# Covering the helical face of a PhiRv1 phage protein with a nanobody

The target is the PhiRv1 phage protein from Mycobacteriaceae, a small, highly charged chain that may be one domain of a longer protein. The binder is a nanobody, a single antibody domain that makes contact mostly through three loops, CDR1, CDR2 and CDR3.

Target sequence: MSRAIKARGRLGNAARNSPDQVDDRRRDLIEAKAADYIEKVLAQRPPLTDEQRNRLAELLRPVRKGGA

Starting binder sequence: QVQLQESGGGLVQPGGSLRLSCTASESISSFFLLGWYRQISGKERELVARIANSSGSTDYSDSVKGRFTITRDNTKNTVYLQMNSLKRGDTAVYYCNAIIYRGGKLVDIWGQGTQVTVSS

The two are predicted to dock like this:
């Protein structure tokens, strides 16, 4: 069962039983869909190079807030 | 630091079977891919079998299709390679591999390797 399918189930449960958690479960679903897609990408042949994987990882890093 | 420990290698006759195990030092539930690679003496390391951890989708090299099966047990943090109908050409060091997100990077984690020798 994929990450997204599990997260969608948890969202449905929150909508019924824990409405104050619905926004968090929606964010979880967004994350799970992205993780499933990353897994699919990493499983492709030919595999990404180390440099390509590093660039992919950089897209997900939090932006450091700069000075002024 | 994630560590992978292989076991189950050894000496076997052609036509025989072995089951390799690889246990991670932490939960594998967040890992992206788990797999087995091998290095035949004098050659580069090559993919043998790989499983996408969440979807369960598997990928095998053509040379092992129908003979080898990759599985995992997330409750034991372990990935397995069942090797059946072994041939002399399967003689190699077999390495467990995982692809994980750690420290802001997508990294390969490798085990130390376990020798499989197919000989009459």
């Amino acid at each position: 069962m994929s990450r997204a399918i599990k997260a969608r189930g948890r969202l449905g449960n929150a909508a019924r039983n824990s409405p104050d958690q619905v926004d968090d479960r929606r964010r979880d679903l967004i994350e799970a869909k992205a993780a499933d897609y990353i897994e699919k990408v990493l499983a492709q042949r030919p595999p990404l190079t180390d440099e390509q994987r590093n660039r992919l990882a950089e897209l997900l890093r939090p932006v450091r807030k700069g000075g002024a | 630091q994630v560590q992978l420990q292989e076991s189950g290698g050894g000496l076997v006759q052609p036509g025989g079977s072995l089951r390799l195990s690889c246990t991670a030092s932490e939960s594998i539930s967040s890992f992206f891919l788990l797999g087995w690679y091998r290095q035949i003496s004098g050659k580069e390391r090559e993919l043998v079998a790989r499983i996408a951890n969440s979807s369960g989708s598997t990928d095998y090299s053509d040379s092992v299709k129908g003979r080898f099966t990759i599985t995992r047990d997330n409750t034991k943090n372990t990935v397995y390679l069942q090797m059946n109908s072994l041939k002399r050409g399967d003689t190699a060091v077999y390495y467990c591999n995982a692809i994980i997100y750690r420290g802001g990077k997508l990294v390969d984690i490798w085990g130390q390797g376990t020798q499989v020798t197919v000989s009459s």

Numbering runs sequentially along each chain. The binder covers a mostly helical surface of the target. At its middle is a greasy strip, A35, I38, L42, A43, L56 and A57. Around it sit charged residues: R3, D36, E39, R45, R53 and R61. In the starting design, binder F32, L33 and L106 cover the strip, while S54 and S55 bond with R3 and E39, D59 pairs with R45, and D108 pairs with R53.

Everything here, structures and binding effects alike, was computed by a structure prediction model judging the interface; nothing was measured in a lab.

1. The first mutant carried G103N, in CDR3. G103 sat at the edge of the interface, only grazing target R61. Once the mutation was made, the binder was predicted to grip the target about as tightly as the working design did, so the starting sequence stayed in place. N103 still only grazed R61. The side-chain hydrogen bond from binder S55 to E39 disappeared, a change the contacts at position 103 don't explain.

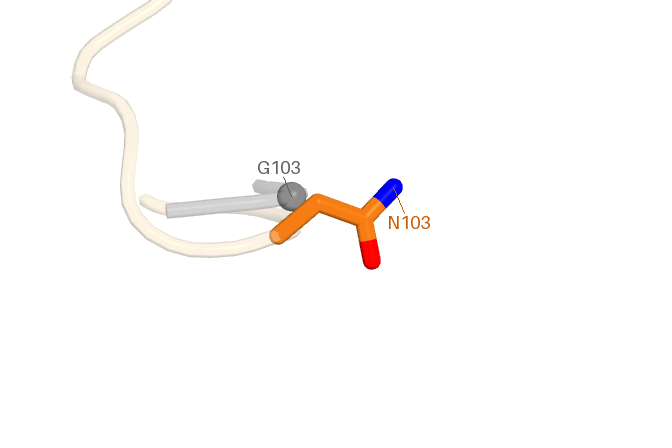
Close-up of G103N, with the old side chain in gray and the new one in orange; no target residue (blue) is close enough to be drawn. These views use one predicted model apiece and draw its polar contacts as dashes; a bond that most other predictions lack is treated as absent in the text.

2. Next came N53I, in CDR2. N53 lay near target E39 without a firm contact. Once N53I was introduced, the predicted interaction between this binder and the target strengthened, and the mutation was carried forward. I53 now made a hydrogen bond to E39 through its backbone, though S55 lost its side-chain bond to the same residue. The new backbone bond may be part of the gain, since it gives this stretch of the loop a firmer hold.

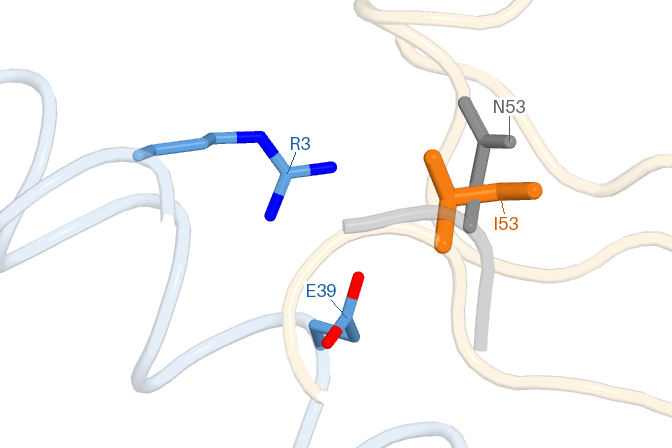
Close-up of N53I, with target residues R3 and E39.

3. This mutant paired L34I in CDR1 with A52G in CDR2. L34 had no steady contact with the target, while A52 packed against E39. Note re L34I/A52G: improved predicted affinity for the target. Both mutations joined the working design. G52 gave up most of the packing on E39, but the S55 side chain regained its hydrogen bond there. Perhaps the smaller residue at 52 left more room around E39, though the two mutations can't be separated.

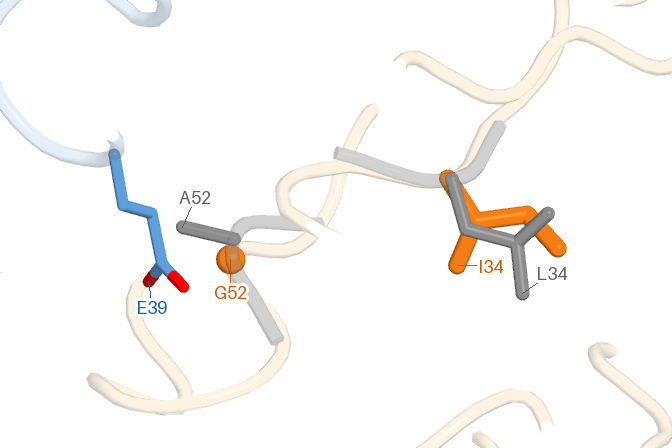
Close-up of L34I/A52G, with target residue E39.

4. Three mutations came together: L33K, R50E and V107Q. L33 packed on target E39, L42 and A43. R50 also packed on A43, and its side chain bonded to that residue's backbone. V107 brushed R53. On the matter of L33K/R50E/V107Q, predicted binding suffered badly, and the working design stood. The model could not settle on a placement for the mutant, so there are no new contacts to read. Putting a charged lysine where leucine met a greasy surface is a likely contributor, but the blame can't be divided.

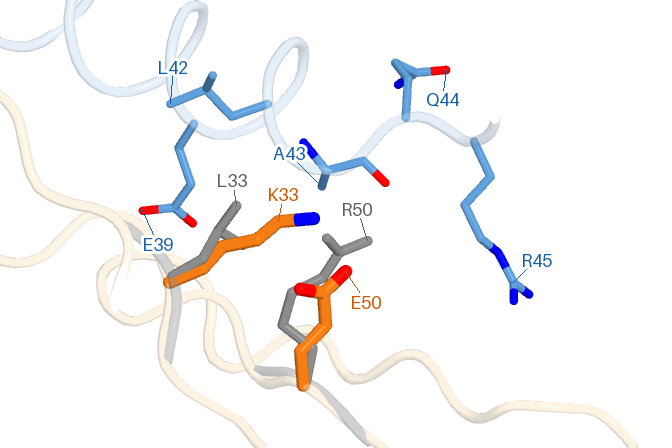
Close-up of L33K/R50E, laid onto the earlier design's pose, with target residues E39, L42, A43, Q44 and R45.

5. R102L changed a CDR3 residue with no steady contact with the target. My guess, from the model, is that R102L leaves binding unchanged; the working design was kept. L102 made no steady contact either, which fits a position facing away from the action.

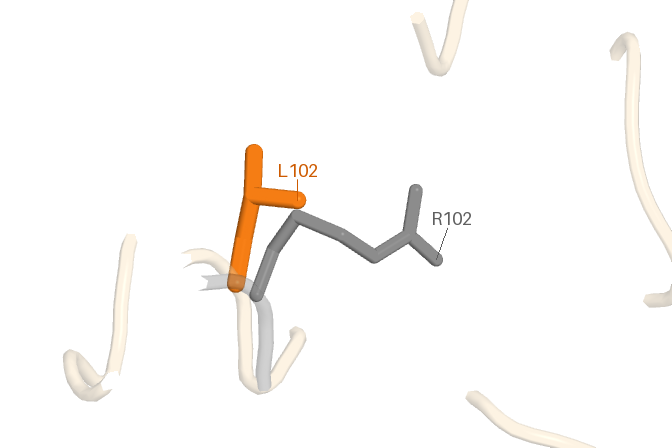
Close-up of R102L; no target residue is close enough to be drawn.

6. F31H and L33E both fell in CDR1. F31 held target R3 through a backbone hydrogen bond, and L33 packed on E39, L42 and A43. Once both were made, the binder was predicted to grip the target far more loosely than the working design did, so neither was kept. No reliable pose emerged. An acid at 33 would sit near the target's own acid E39 and against greasy L42, a plausible source of trouble, although F31H may have contributed.

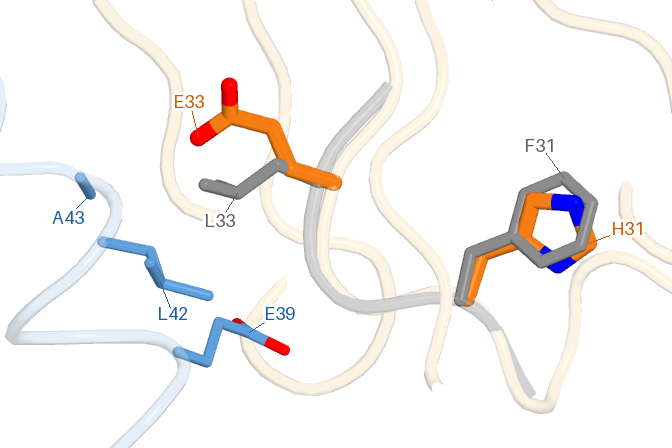
Close-up of F31H/L33E, laid onto the earlier design's pose, with target residues E39, L42 and A43.

7. Here S30R in CDR1 joined R102L and K105A in CDR3. S30 and R102 had no steady contact with the target, and K105 only skimmed A57. Once the three were introduced, the predicted interaction between this binder and the target strengthened, and all three were carried forward. A105 still just skimmed A57. Binder Y60 gained a backbone hydrogen bond to R45, while F32 stopped packing on R3. R102L had made little difference alone, so the gain probably owes something to the other two or to the combination, but the contacts don't settle it.

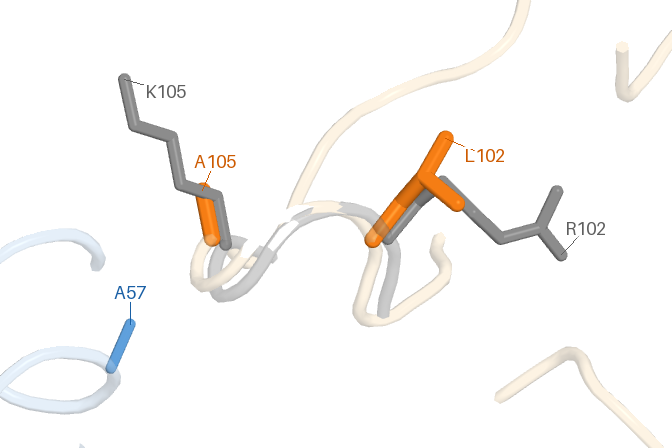
Close-up of R102L/K105A, with target residue A57.

8. V107Y placed a large aromatic residue in CDR3, where V107 lightly touched target R53. Note re V107Y: weakened predicted affinity for the target. It was dropped. Y107 touched R53 no more firmly than before, and its neighbor L106 lost its backbone hydrogen bond to R53. D108 also ended up close to D50, an acid of like charge. The likely reason is size: the bulkier side chain seems to have disturbed its neighbors without earning a contact of its own.

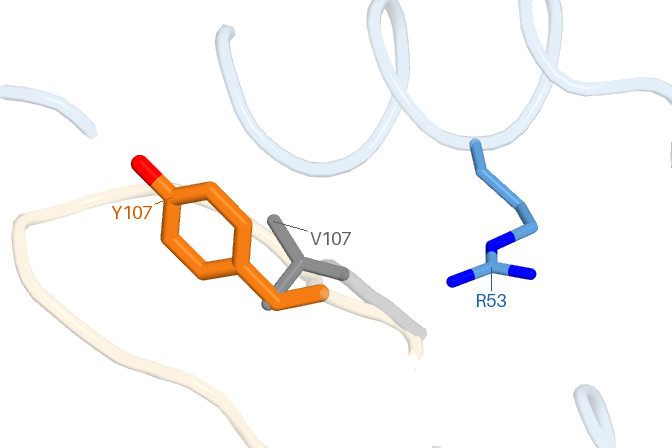
Close-up of V107Y, with target residue R53.

9. L33T, Y101W and D108N arrived together. L33 packed on target L42 and A43, Y101 grazed A57 and R61, and D108 formed a salt bridge with R53. On the matter of L33T/Y101W/D108N, predicted binding suffered heavily, and the working design remained. The model found no dependable pose. Asparagine has no charge, so it can't keep the salt bridge with R53; that loss may matter, alongside the smaller, more polar residue at 33.

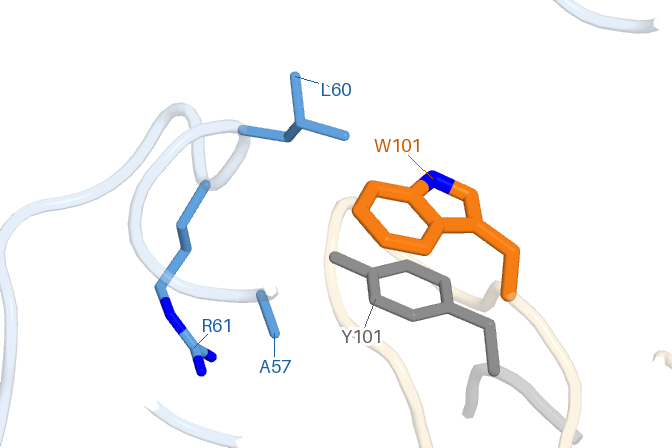
Close-up of Y101W, with target residues A57, L60 and R61.

10. This mutant combined F31Y, F32V and G104I. F31 held R3 through its backbone, F32 packed on A35, I38, E39 and L42, and G104 brushed A57 and R61. My guess, again from the model, is that F31Y/F32V/G104I weakens binding severely; none was kept. Y31 preserved the bond to R3, and I104 packed on A57 and R61, yet V32 reached only E39. Losing the broad aromatic cover over the greasy strip is the most visible cost, though not a proven cause.

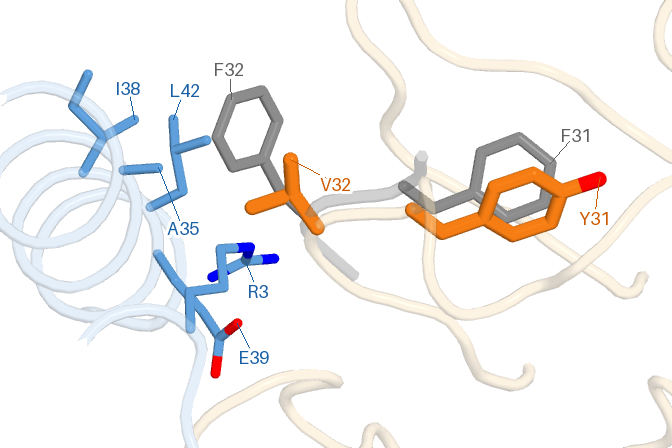
Close-up of F31Y/F32V, with target residues R3, A35, I38, E39 and L42.

11. G52K was tested alone. G52, in CDR2, lay lightly against target E39. Once the mutation was made, the binder was predicted to grip the target far more loosely than the working design did, and glycine stayed. No trustworthy pose was found. Lysine's charge should suit E39, so its bulk is the likelier problem.

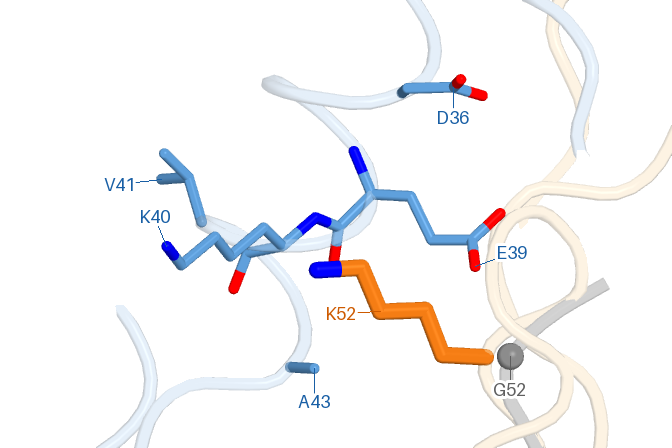
Close-up of G52K, laid onto the earlier design's pose, with target residues D36, E39, K40, V41 and A43.

12. L106E and D108H both changed CDR3. L106 packed on L42, R53 and L56 and made a backbone hydrogen bond to R53, while D108 formed the salt bridge with R53. Once the pair was introduced, the predicted interaction between this binder and the target weakened drastically, so the working design was unchanged. The pose was lost. Glutamate is a poor match for greasy L42 and L56, and histidine lacks aspartate's negative charge; either could be at fault.

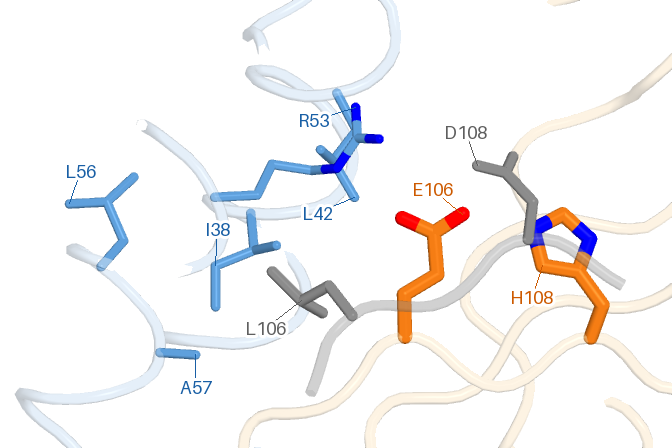
Close-up of L106E/D108H, with target residues I38, L42, R53, L56 and A57.

13. F32Y was joined by G52N. F32 packed on A35, I38, E39 and L42, and G52 touched E39 lightly. Note re F32Y/G52N: greatly weakened predicted affinity for the target. Neither was adopted, and the model gave no clear pose. The larger residue at 52 is a reasonable suspect, as is tyrosine's hydroxyl near a greasy surface.

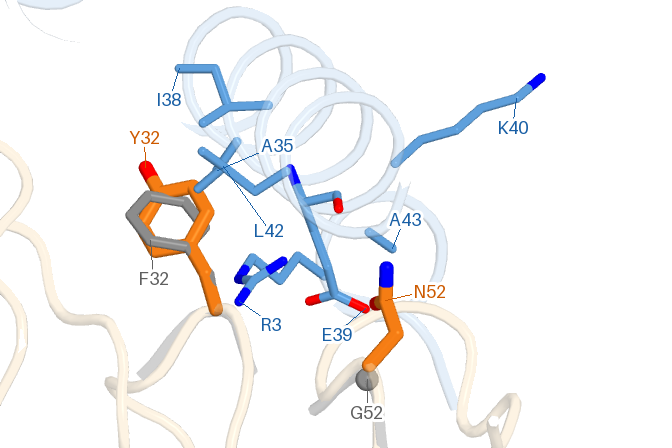
Close-up of F32Y/G52N, laid onto the earlier design's pose, with target residues R3, A35, I38, E39, K40, L42 and A43.

14. S54A trimmed a busy CDR2 residue. The S54 side chain bonded to the backbone of R3 and to D36, and S54 also packed on R3 and held E39 through its backbone. On the matter of S54A, predicted binding suffered, and serine was retained. A54 kept the packing and the backbone bond but not the two side-chain bonds. With no hydroxyl, alanine cannot make them, which likely explains the loss.

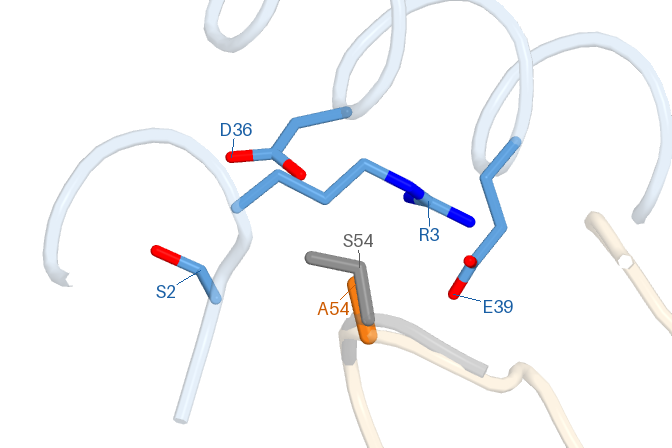
Close-up of S54A, with target residues S2, R3, D36 and E39.

15. L106I swapped one greasy residue for another of equal size. L106 packed on L42, R53 and L56, with a backbone hydrogen bond to R53. My guess, following the model, is that L106I leaves binding unchanged; leucine stayed. I106 lost the backbone bond but added packing on A57, and L33 picked up contact with E39. These changes may roughly cancel.

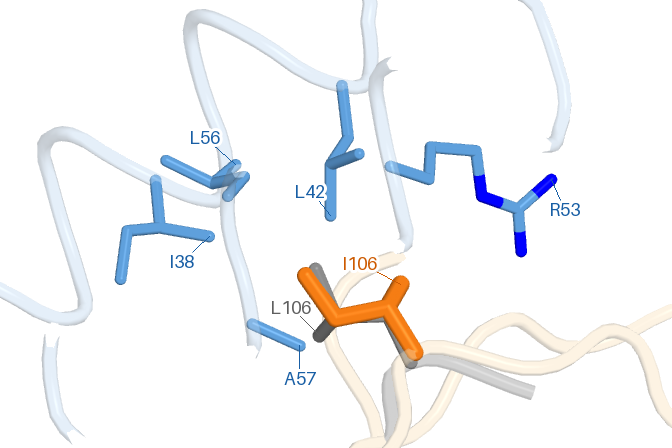
Close-up of L106I, with target residues I38, L42, R53, L56 and A57.

16. I99Q altered a CDR3 residue that packed on target R53. Once it was made, the binder was predicted to grip the target more loosely than the working design did, and it was set aside. Q99 only grazed L42 and R53, even as R50 regained packing on A43. A polar side chain probably gains little here.

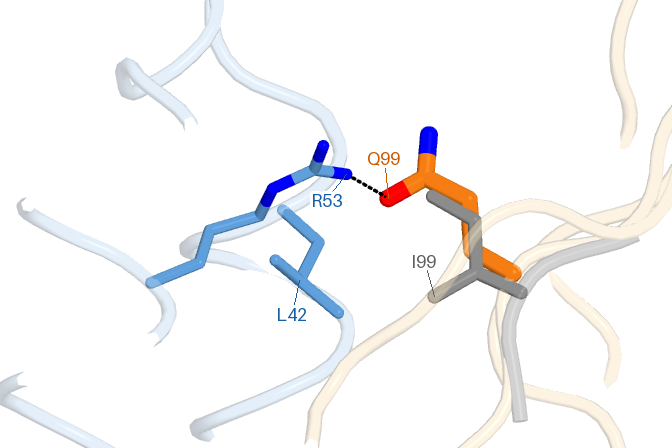
Close-up of I99Q, with target residues L42 and R53.

17. L33I, G52N and I53Y came as a set. L33 packed on L42 and A43, G52 lay lightly on E39, and I53 held E39 through its backbone. Once they were introduced, the predicted interaction between this binder and the target weakened sharply, and the working design stood. No firm pose appeared. L33I is a mild change, so added bulk at 52 and 53 looks the likelier trouble.

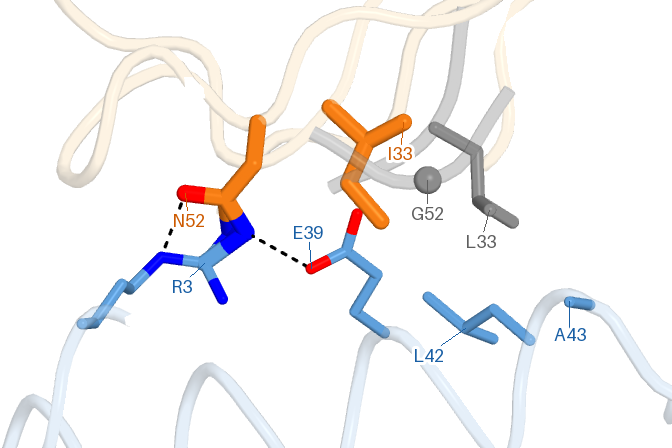
Close-up of L33I/G52N, with target residues R3, E39, L42 and A43.

18. The last mutant joined F32Y, S54V and L106M. F32 covered A35, I38, E39 and L42; S54 made its bonds to R3, D36 and E39; L106 packed on L42, R53 and L56. Note re F32Y/S54V/L106M: greatly weakened predicted affinity for the target. None was kept. Y32 held all of its predecessor's contacts. V54 kept only the backbone bond to E39 and packed on S2 and R3, while M106 packed on L42 alone. Valine's inability to hydrogen-bond through its side chain probably contributed.

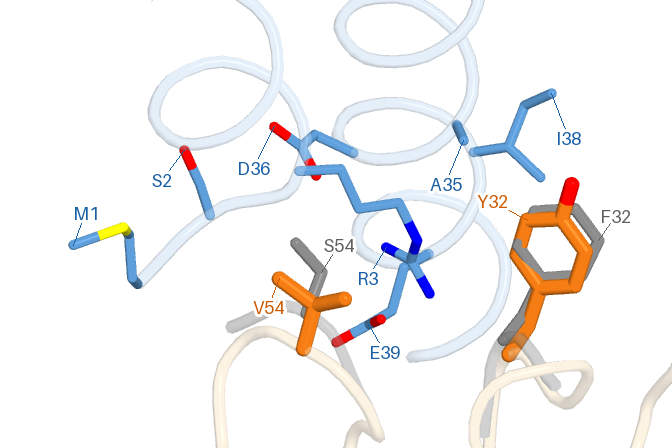
Close-up of F32Y/S54V, with target residues M1, S2, R3, A35, D36, I38 and E39.

The best design overall was therefore the one reached with the seventh mutant. It carries S30R, L34I, A52G, N53I, R102L and K105A, and its predicted binding is far better than the starting design's, with moderate confidence in the modelled interface.

Final binder sequence: QVQLQESGGGLVQPGGSLRLSCTASESISRFFLIGWYRQISGKERELVARIGISSGSTDYSDSVKGRFTITRDNTKNTVYLQMNSLKRGDTAVYYCNAIIYLGGALVDIWGQGTQVTVSS

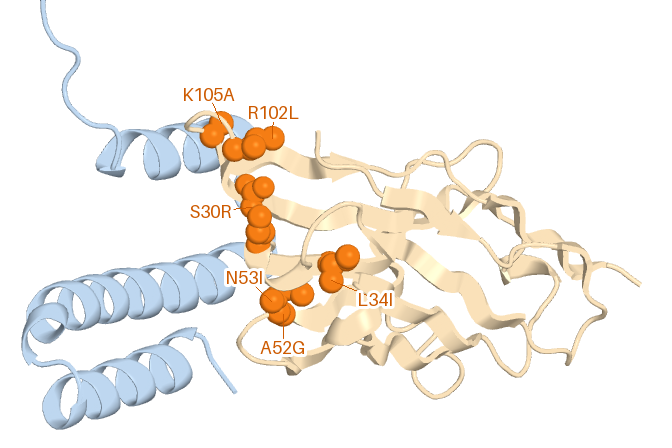
The whole final complex, with the target in pale blue, the binder in pale orange, and the side chains that differ from the start as orange spheres.

What does this target want from a binder? The predictions favor a greasy center with well-placed polar contacts around it. Phenylalanine at 32 and leucine at 33 cover the strip around I38 and L42; every mutant that changed either did much worse, but always with other mutations alongside. At 106, leucine and isoleucine looked interchangeable, while glutamate and methionine appeared only in losing combinations. Position 99 favors a greasy residue over glutamine, and 107 favors valine over bulky tyrosine.

CDR2 needs to stay slim and precise. Lysine at 52 was harmful by itself, and asparagine there featured only in poor combinations, so glycine is the safer choice. Serine at 54 earns its place through side-chain hydrogen bonds to R3 and D36. Isoleucine suits 53, where a backbone bond reaches E39.

Charge should answer charge. D108 faces R53 and D59 faces R45; both mutants that neutralized D108 fared badly, though never in isolation, and D59 was never tested. Positions 102 and 103 tolerated the changes tried, so they offer freedom rather than grip. Above all, the predictions advise against putting charge into the greasy center or bulk into the tight turn at 52.